Our target is the sulfurtransferase complex subunit TusC, from Aliidiomarina.

Here is its sequence: MITFIFSERPNHPTARHGLDMLLMAISLEQDASALYVGDGVWQLVEPVDGLDPLKKVALLNDVFDFENIFTTEASLINAGLSPKHLHLRVPVRVLSALEVDALINQNSRHTIHFGVDPHHLAGSS

Here is the starting antibody Fv, numbered sequentially along each chain: VH: EVKLQQSGAELVKPGASVKLSCTASGFTFEKYKIHWVKQRPGQGLEWIGRINPLYGLTKYDPKFQGKATITVDMYSNIAYLRLTSLTSEDTAVYYCGRYDPQYGLDLWGAGTTVTVSS VL: DIELTQSPSSVPVTLGESVSISCRSSTSRGRNKLPPPMYWFLQRPGQSPQLLIYYARYRASGVSDRFSGSGSGTDFTLRISRVEAGDFGVYYCLQSDNGLLTFGSGTKLEIK

Here is the predicted structure of the unmutated complex.
């Protein structure tokens, strides 16, 4: 399984580039997961402003039935986000630190990082 | 009032085909996938397949490949289930369900009874 | 193929008691190491299924807090506290695998 890790805000170039690569991998029927950590959690939230460079995030669910979309509680808390009051683009599952470790170290053959996240392996961020 | 209205009961002969309808109202039809579920008398629920109305994309359980065909009419907000080469094994109640991206199958029709009798 | 095995297949319960129902996946498909999307339904006699629990542990809108879901990996539990007359029927778990759905075998909750 290839795990795509997103750690930058929506307007960062790696956000759209990483989304395009994830969509390509899924369209080629590769076994993939998407983990949103740090500022990357903002990529899952619909923007208030008119421009939306990440509108295609919705295609993960709408076209591909892609369900391996994850974040962490720590990432939501650090962003000041509550799952109960979010307008999320797609259904997202919240992983524990143990589940992030399993995703990265047991289930992933490759990880691809779109951004800088010094804590992406531990699930603490 | 958000609902799925299913067509009436069908009595059909073996070898025939039948087309069941599921009419959506009170929500934006193209935003949701429509699923079909079979339940034989006294038995459990079996997933048949689903359609994405906006893209016309379908998925089926392998057991129903060649048996079932799911289509939509976007102008009328209707999903259809066509069953072919009917046998007594096809005697069941058939439900349609709306798939909510967050809540899954949160809205169900009342079901359509199909009876295959010789 | 994924099979979801529910246990027990039937359970007699006295009103006011608590009961737990199990759902287990029979296959080790690639997603078995992480929790798949899991749902619980109640089908009362003569009715369509009603969603109770989504994502293994969250109650659907309007569902009593007497219902709770738990579990991870391949093992999931629905707990019903203080069983009421309206709780009798057949309970189904449902697993999604990227849009391919599988229902559990069903657990009938009946009056003891």
């Amino acid at each position: 399984m290839i795990t795509f890790i997103f750690s930058e805000r929506p307007n960062h170039p790696t956000a759209r580039h990483g989304l395009d690569m994830l969509l390509m991998a899924i369209s080629l029927e590769q076994d993939a997961s998407a983990l949103y950590v740090g500022d990357g959690v903002w990529q899952l939230v619909e923007p208030v402003d008119g421009l939306d460079p990440l509108k295609k995030v919705a295609l993960l669910n709408d076209v591909f039935d892609f369900e391996n979309i994850f974040t962490t509680e720590a990432s939501l808390i650090n962003a000041g986000l509550s799952p109960k009051h979010l307008h999320l683009r797609v259904p997202v599952r919240v992983l524990s630190a143990l589940e992030v470790d399993a995703l990265i170290n047991q289930n992933s053959r490759h990880t691809i990082h779109f951004g800088v996240d010094p804590h992406h392996l531990a699930g603490s961020s | 009032e958000v609902k799925l209205q299913q067509s009436g009961a069908e009595l059909v002969k073996p070898g025939a085909s039948v087309k069941l309808s599921c009419t959506a109202s009170g929500f934006t039809f193209e935003k949701y996938k429509i699923h079909w579920v079979k339940q034989r008398p006294g038995q459990g629920l079996e997933w048949i397949g689903r359609i994405n109305p906006l893209y016309g994309l379908t998925k089926y359980d392998p057991k129903f490949q060649g048996k079932a065909t799911i289509t939509v009419d976007m102008y009328s907000n209707i999903a259809y289930l066509r069953l072919t080469s009917l046998t007594s094994e096809d005697t069941a109640v058939y439900y349609c369900g709306r798939y909510d991206p967050q809540y899954g199958l949160d809205l169900w029709g009342a079901g359509t009874t199909v009876t295959v009798s010789s | 193929d994924i099979e979801l095995t529910q246990s027990p297949s039937s359970v007699p319960v006295t009103l006011g008691e608590s009961v737990s129902i199990s759902c287990r996946s029979s296959t080790s498909r690639g997603r078995n190491k992480l929790p798949p999307p899991m749902y619980w339904f109640l089908q009362r006699p003569g009715q369509s299924p009603q969603l109770l629990i989504y994502y293994a542990r969250y109650r659907a809108s309007g569902v009593s807090d007497r219902f709770s879901g738990s579990g991870s990996g391949t093992d999931f539990t629905l707990r019903i506290s203080r069983v009421e007359a309206g709780d009798f029927g057949v309970y189904y778990c449902l697993q999604s695998d990227n849009g391919l759905l599988t229902f559990g075998s069903g657990t009938k909750l009946e009056i003891k």

Every structure and outcome that follows is computed, not measured.

## Step 1: VH R50D

We begin with VH R50D, and predicted binding holds steady against the starting design, our first template. This CDR-H2 arginine forms a salt bridge with target D65, whereas aspartate makes no lasting contact. Why is a charge reversal tolerated? Perhaps because VH K33 and VH K59 also pair with D65. We keep the template.

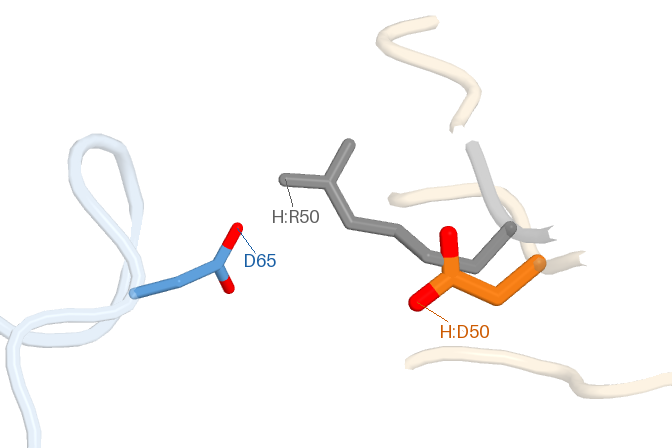
VH R50D beside target D65, with the old side chain in gray, the new one in orange and the target in blue. The close-ups each come from a single predicted structure, whose polar contacts are dashed; the text counts only contacts that most of the models share.

## Step 2: VH K33V

In the VH K33V variant, predicted binding is far weaker than in the template. The CDR-H1 lysine forms a salt bridge with target D65 and a hydrogen bond to the backbone of target N61. Valine's side chain can do neither, which probably explains the loss, although the variant has no reliable pose to inspect. Lysine stays.

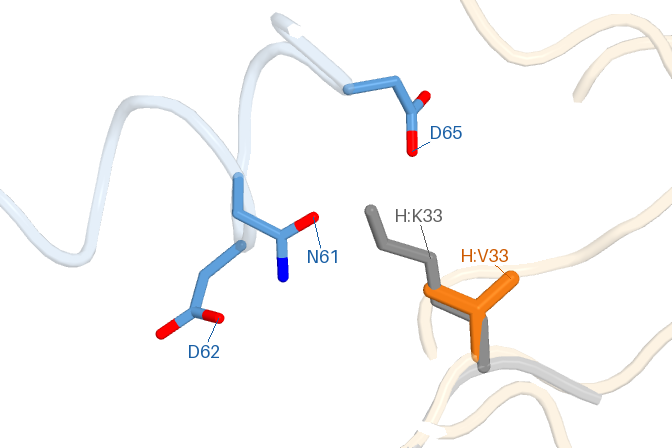
VH K33V laid onto the template's pose, with target N61, D62 and D65.

## Step 3: VH L57Q

With the template as our baseline, VH L57Q keeps predicted affinity about level. Leucine, in CDR-H2, rests against target V63, while glutamine only grazes target D62 and V63. That hydrophobic contact seems to contribute little, and the template is unchanged.

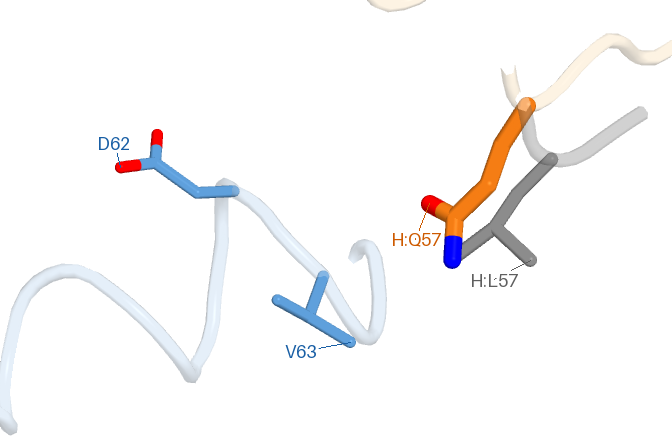
VH L57Q with target D62 and V63.

## Step 4: VL P37Y

Turning to CDR-L1, VL P37Y leaves modelled binding much as it is. Proline lies against target E67 and R93. Tyrosine still touches E67, and hydrogen-bonds to its backbone and to target N68. Elsewhere, VH K33 and VH Y99 gain hydrogen bonds, but VL L34 leaves target L103 and VL N98 loses its bond to E67. The gains and losses may cancel, and we do not carry tyrosine forward.

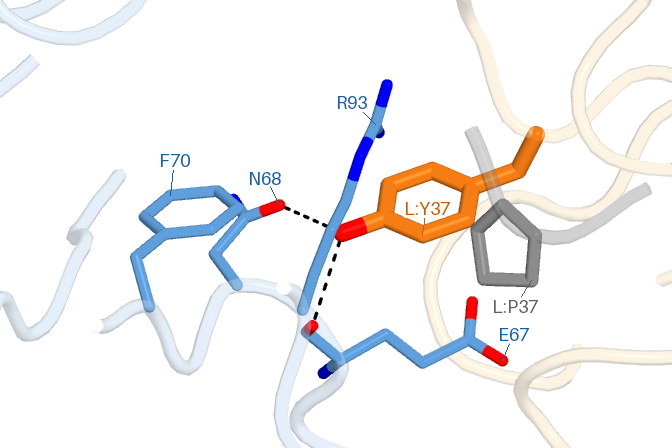
VL P37Y with target E67, N68, F70 and R93.

## Step 5: VL P37L

For VL P37L, predicted affinity is far higher than the template's. Leucine keeps proline's contacts with target E67 and R93 and also reaches target P91. Meanwhile, VH K33 gains a hydrogen bond to target N61, and VL R31 bonds to target S33 and the backbone of target A32. A flexible, nonpolar side chain may fit this surface better than either proline or a bulky tyrosine. This becomes our template.

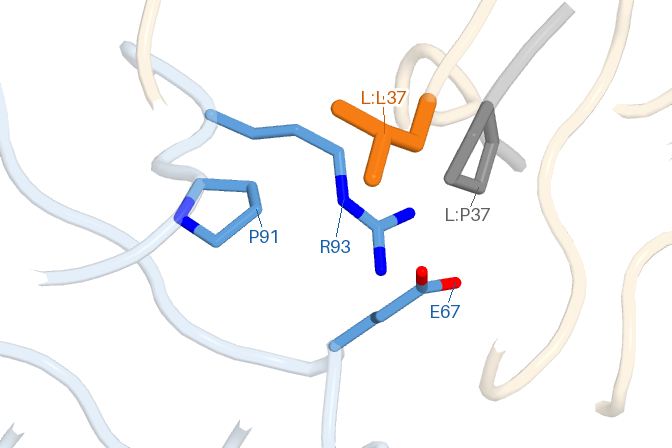
VL P37L with target E67, P91 and R93.

## Step 6: VH P101L and VL R31Y

With VH P101L and VL R31Y together, computed affinity is improved. In CDR-H3, proline touches target R89, V90 and P91; leucine shifts to E67, P91 and V92, a partly nonpolar surface that plausibly suits it.

In VL, arginine has a salt bridge with target D31 and hydrogen bonds to target A32, S33 and N68. Tyrosine keeps only a bond to N68. Around them, VH Y99 settles against target E67, while VL L34 leaves target F70. We cannot credit either mutation alone, and both enter the template.

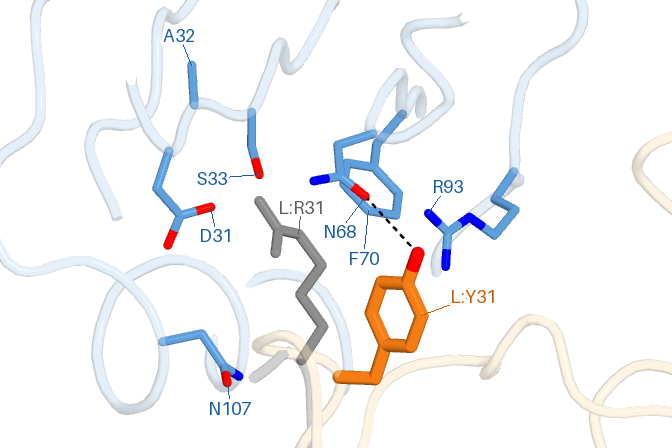
VL R31Y with target residues including D31, A32, S33 and N68.

## Step 7: VH L101V and VL K33T

Next come VH L101V and VL K33T, and predicted binding deteriorates sharply. The shorter valine still meets target E67 and P91 but misses V92. Threonine trades lysine's contact with target Q106 for one with A102 and a hydrogen bond to N107, while VL N32 loses its own bond to N107. Either mutation could be responsible, and we keep neither.

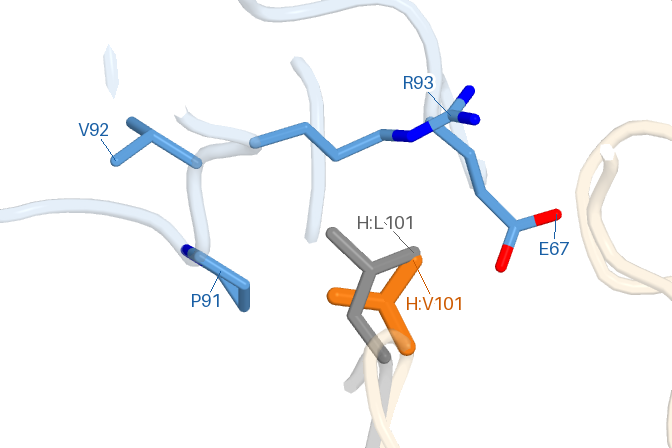
VH L101V with target E67, P91, V92 and R93.

## Step 8: VH L101Q and VL L37Y

In the variant carrying VH L101Q and VL L37Y, modelled binding is far weaker than in the template. Both new side chains hydrogen-bond to the backbone of target E67, and tyrosine also bonds to target N68. But glutamine gives up target P91 and V92, tyrosine gives up target R93, and VL S96 loses its bond to E67. The added polar contacts apparently cannot replace what the leucines provide. The template stands.

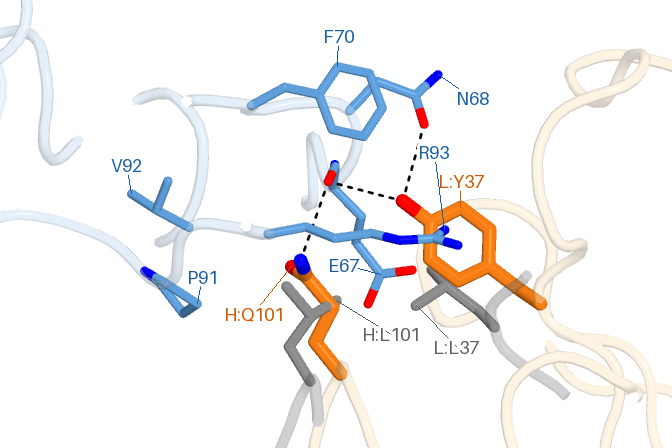
VH L101Q and VL L37Y with target E67, N68, F70, P91, V92 and R93.

## Step 9: VH Y99I

Against the template, VH Y99I lowers predicted affinity. This CDR-H3 tyrosine both leans on target E67 and hydrogen-bonds to it; isoleucine finds no consistent partner. Notice that VH L101 also loses its hold on target E67, P91 and V92, so the tyrosine may help position the loop. New contacts, including a salt bridge from VL R57 to target E99, seem not to compensate. We retain tyrosine.

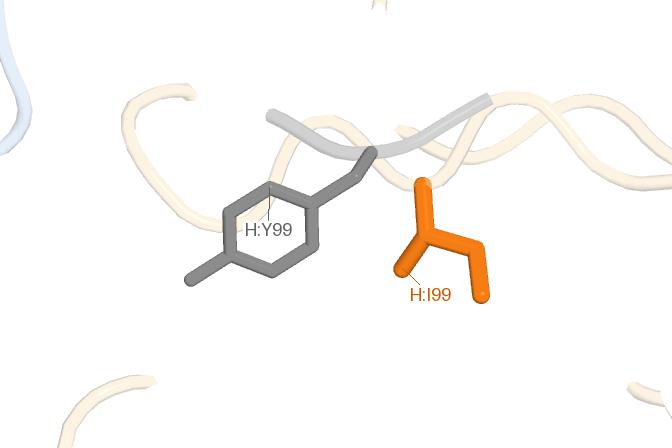
VH Y99I, with the old binder laid onto the new pose and no target residue near enough to draw.

## Step 10: VH N52A and VL N32P

Putting VH N52A and VL N32P into the binder weakens predicted binding. Alanine touches target D62 but cannot make asparagine's hydrogen bond to that residue's backbone. Proline preserves the bond from the VL backbone to target N107. Elsewhere, VL L34 loses target L95, and VL N98 loses its bond to the backbone of target E67. This step cannot separate the two mutations, and both are set aside.

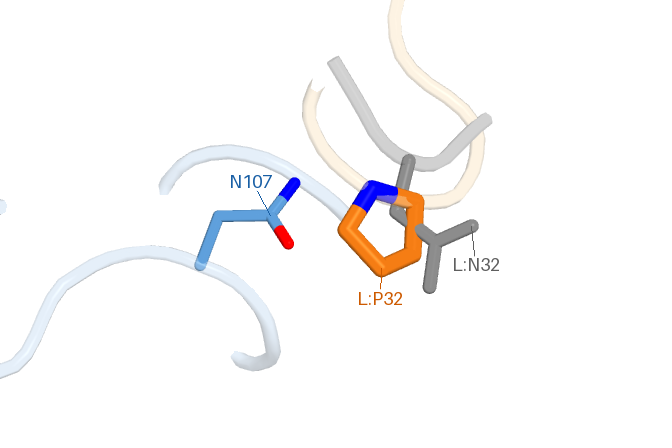
VL N32P with target N107.

## Step 11: VH Y103F

For VH Y103F, expected affinity is similar to the template's. Neither ring at this CDR-H3 position makes a persistent contact with the target, so removing the hydroxyl presumably costs the interface little. We continue with the same template.

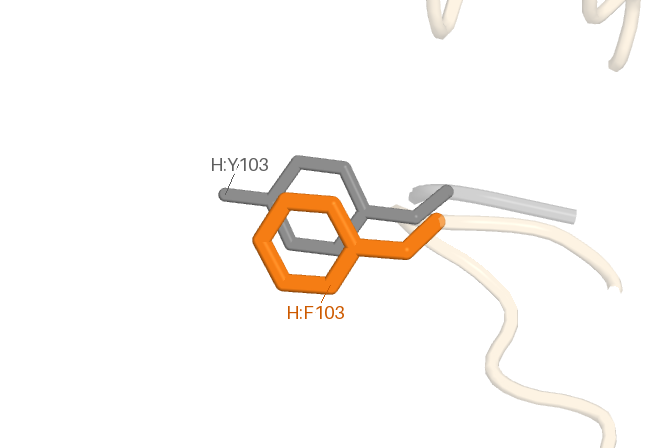
VH Y103F, with no target residue near enough to draw.

## Step 12: VL L37Y and VL N98E

With VL L37Y and VL N98E, computed affinity is badly compromised. Tyrosine retains contact with target E67 and R93, and adds hydrogen bonds to target N68 and the E67 backbone. In CDR-L3, glutamate keeps the main-chain bond to E67 but loses the bond asparagine's side chain makes to the E67 backbone.

VH Y99 and VH L101 also lose some packing, and VL N32 releases target N107. Crowding by tyrosine and an extra negative charge near E67 are both plausible causes. Neither mutation goes forward.

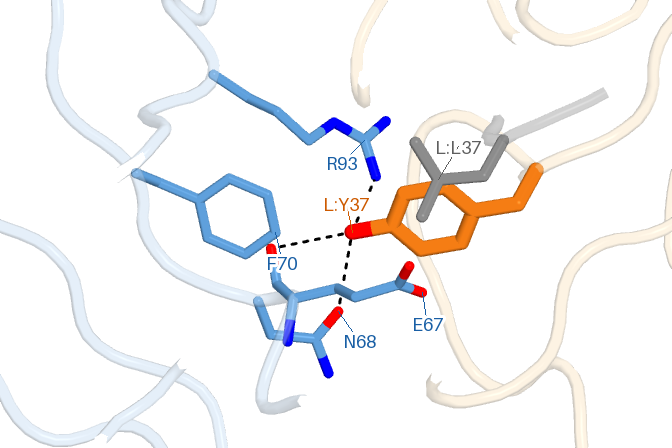
VL L37Y with target E67, N68, F70 and R93.

## Step 13: VL N32P

Now take VL N32P alone: predicted binding deteriorates greatly versus the template. The backbone bond to target N107 survives, so the local contact does not explain it. The losses appear in VH, where Y99 and L101 both let go of target E67. Proline's rigid backbone may reshape CDR-L1 and shift how the whole Fv sits. Why the drop is milder alongside VH N52A remains unclear. Asparagine stays.

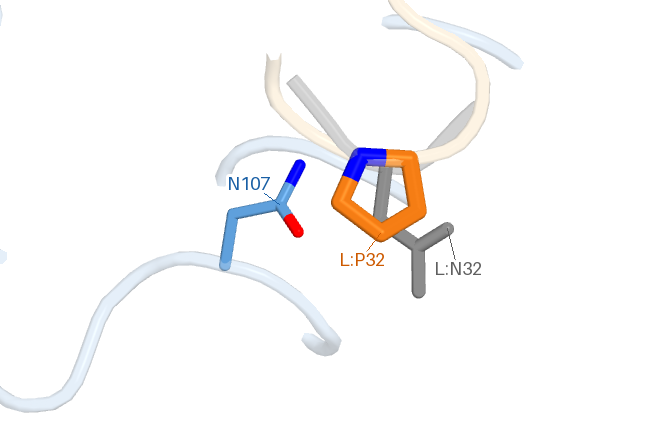
VL N32P beside target N107.

## Step 14: VL Y31F

In the VL Y31F variant, modelled binding is about as strong as in the template. Without the hydroxyl, the hydrogen bond to target N68 disappears, but the ring nestles against target M1, N68, F70 and N107. Packing seems able to stand in for the bond here. The template keeps its tyrosine.

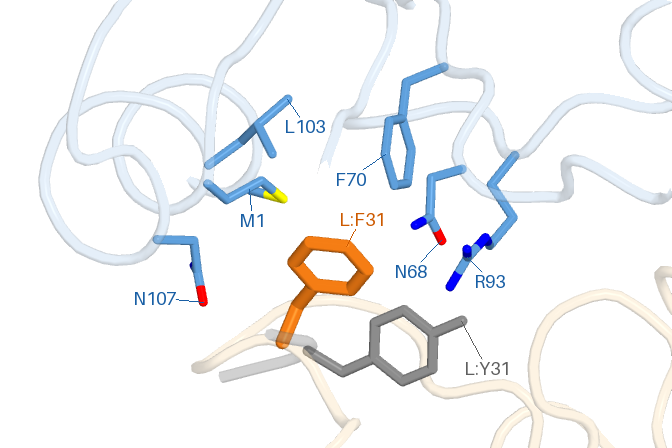
VL Y31F with target residues including M1, N68, F70 and N107.

## Step 15: VH Y55N and VL P35E

Relative to the template, VH Y55N with VL P35E lowers predicted affinity steeply. In VH, a ring lying against target D62 and V63 gives way to a hydrogen bond to the D62 backbone. In VL, glutamate keeps the backbone bond to target R93, but loses proline's packing against target R93, L95 and E99, and brings its negative charge close to E99. Lost packing and repulsion could both contribute, and we adopt neither mutation.

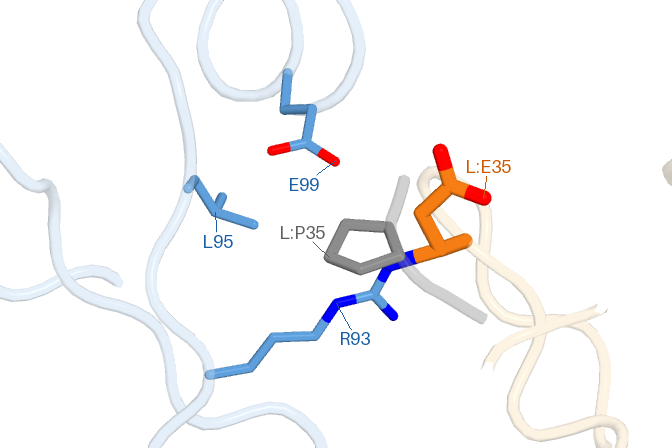
VL P35E with target R93, L95 and E99.

## What this target wants

Our best design is the template from step 6. It carries VL P37L, VH P101L and VL R31Y, and is predicted to bind far better than the start.

Here is its sequence: VH: EVKLQQSGAELVKPGASVKLSCTASGFTFEKYKIHWVKQRPGQGLEWIGRINPLYGLTKYDPKFQGKATITVDMYSNIAYLRLTSLTSEDTAVYYCGRYDLQYGLDLWGAGTTVTVSS VL: DIELTQSPSSVPVTLGESVSISCRSSTSRGYNKLPPLMYWFLQRPGQSPQLLIYYARYRASGVSDRFSGSGSGTDFTLRISRVEAGDFGVYYCLQSDNGLLTFGSGTKLEIK

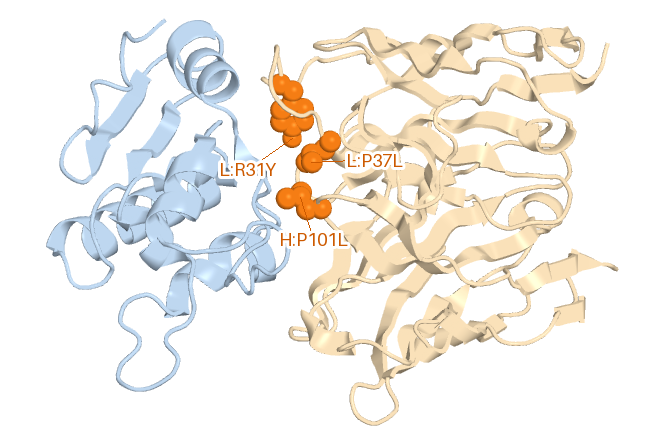
The whole final complex, with the target in pale blue, the binder in pale orange and the side chains changed by VL P37L, VH P101L and VL R31Y as orange spheres.

So what do the predictions favor? First, partners for the target's acidic loop. Target D65 is met by positive side chains, among which VH K33 appears important and VH R50 dispensable. Target E67 is met by an aromatic hydrogen-bond donor, VH Y99, and by the neutral, polar VL S96 and VL N98.

Second, they favor leucines at VL 37 and VH 101, covering target E67 and the stretch from P91 to R93. The evidence is cleanest at VL 37, since VH 101 changes only in paired mutations. Nonpolar VL L34 and VL P35 extend the packing toward target L95 and E99, while VH Y55 covers target D62 and V63. There is room for variation, too: tyrosine or phenylalanine at VL 31 and VH 103, and leucine or glutamine at VH 57.

Finally, the predictions argue against valine at VH 33, isoleucine at VH 99 and proline at VL 32. More tentatively, because the evidence comes from pairs, they disfavor placing acids beside target E67 or E99, shortening VH L101, and trading the leucines' packing for extra hydrogen bonds.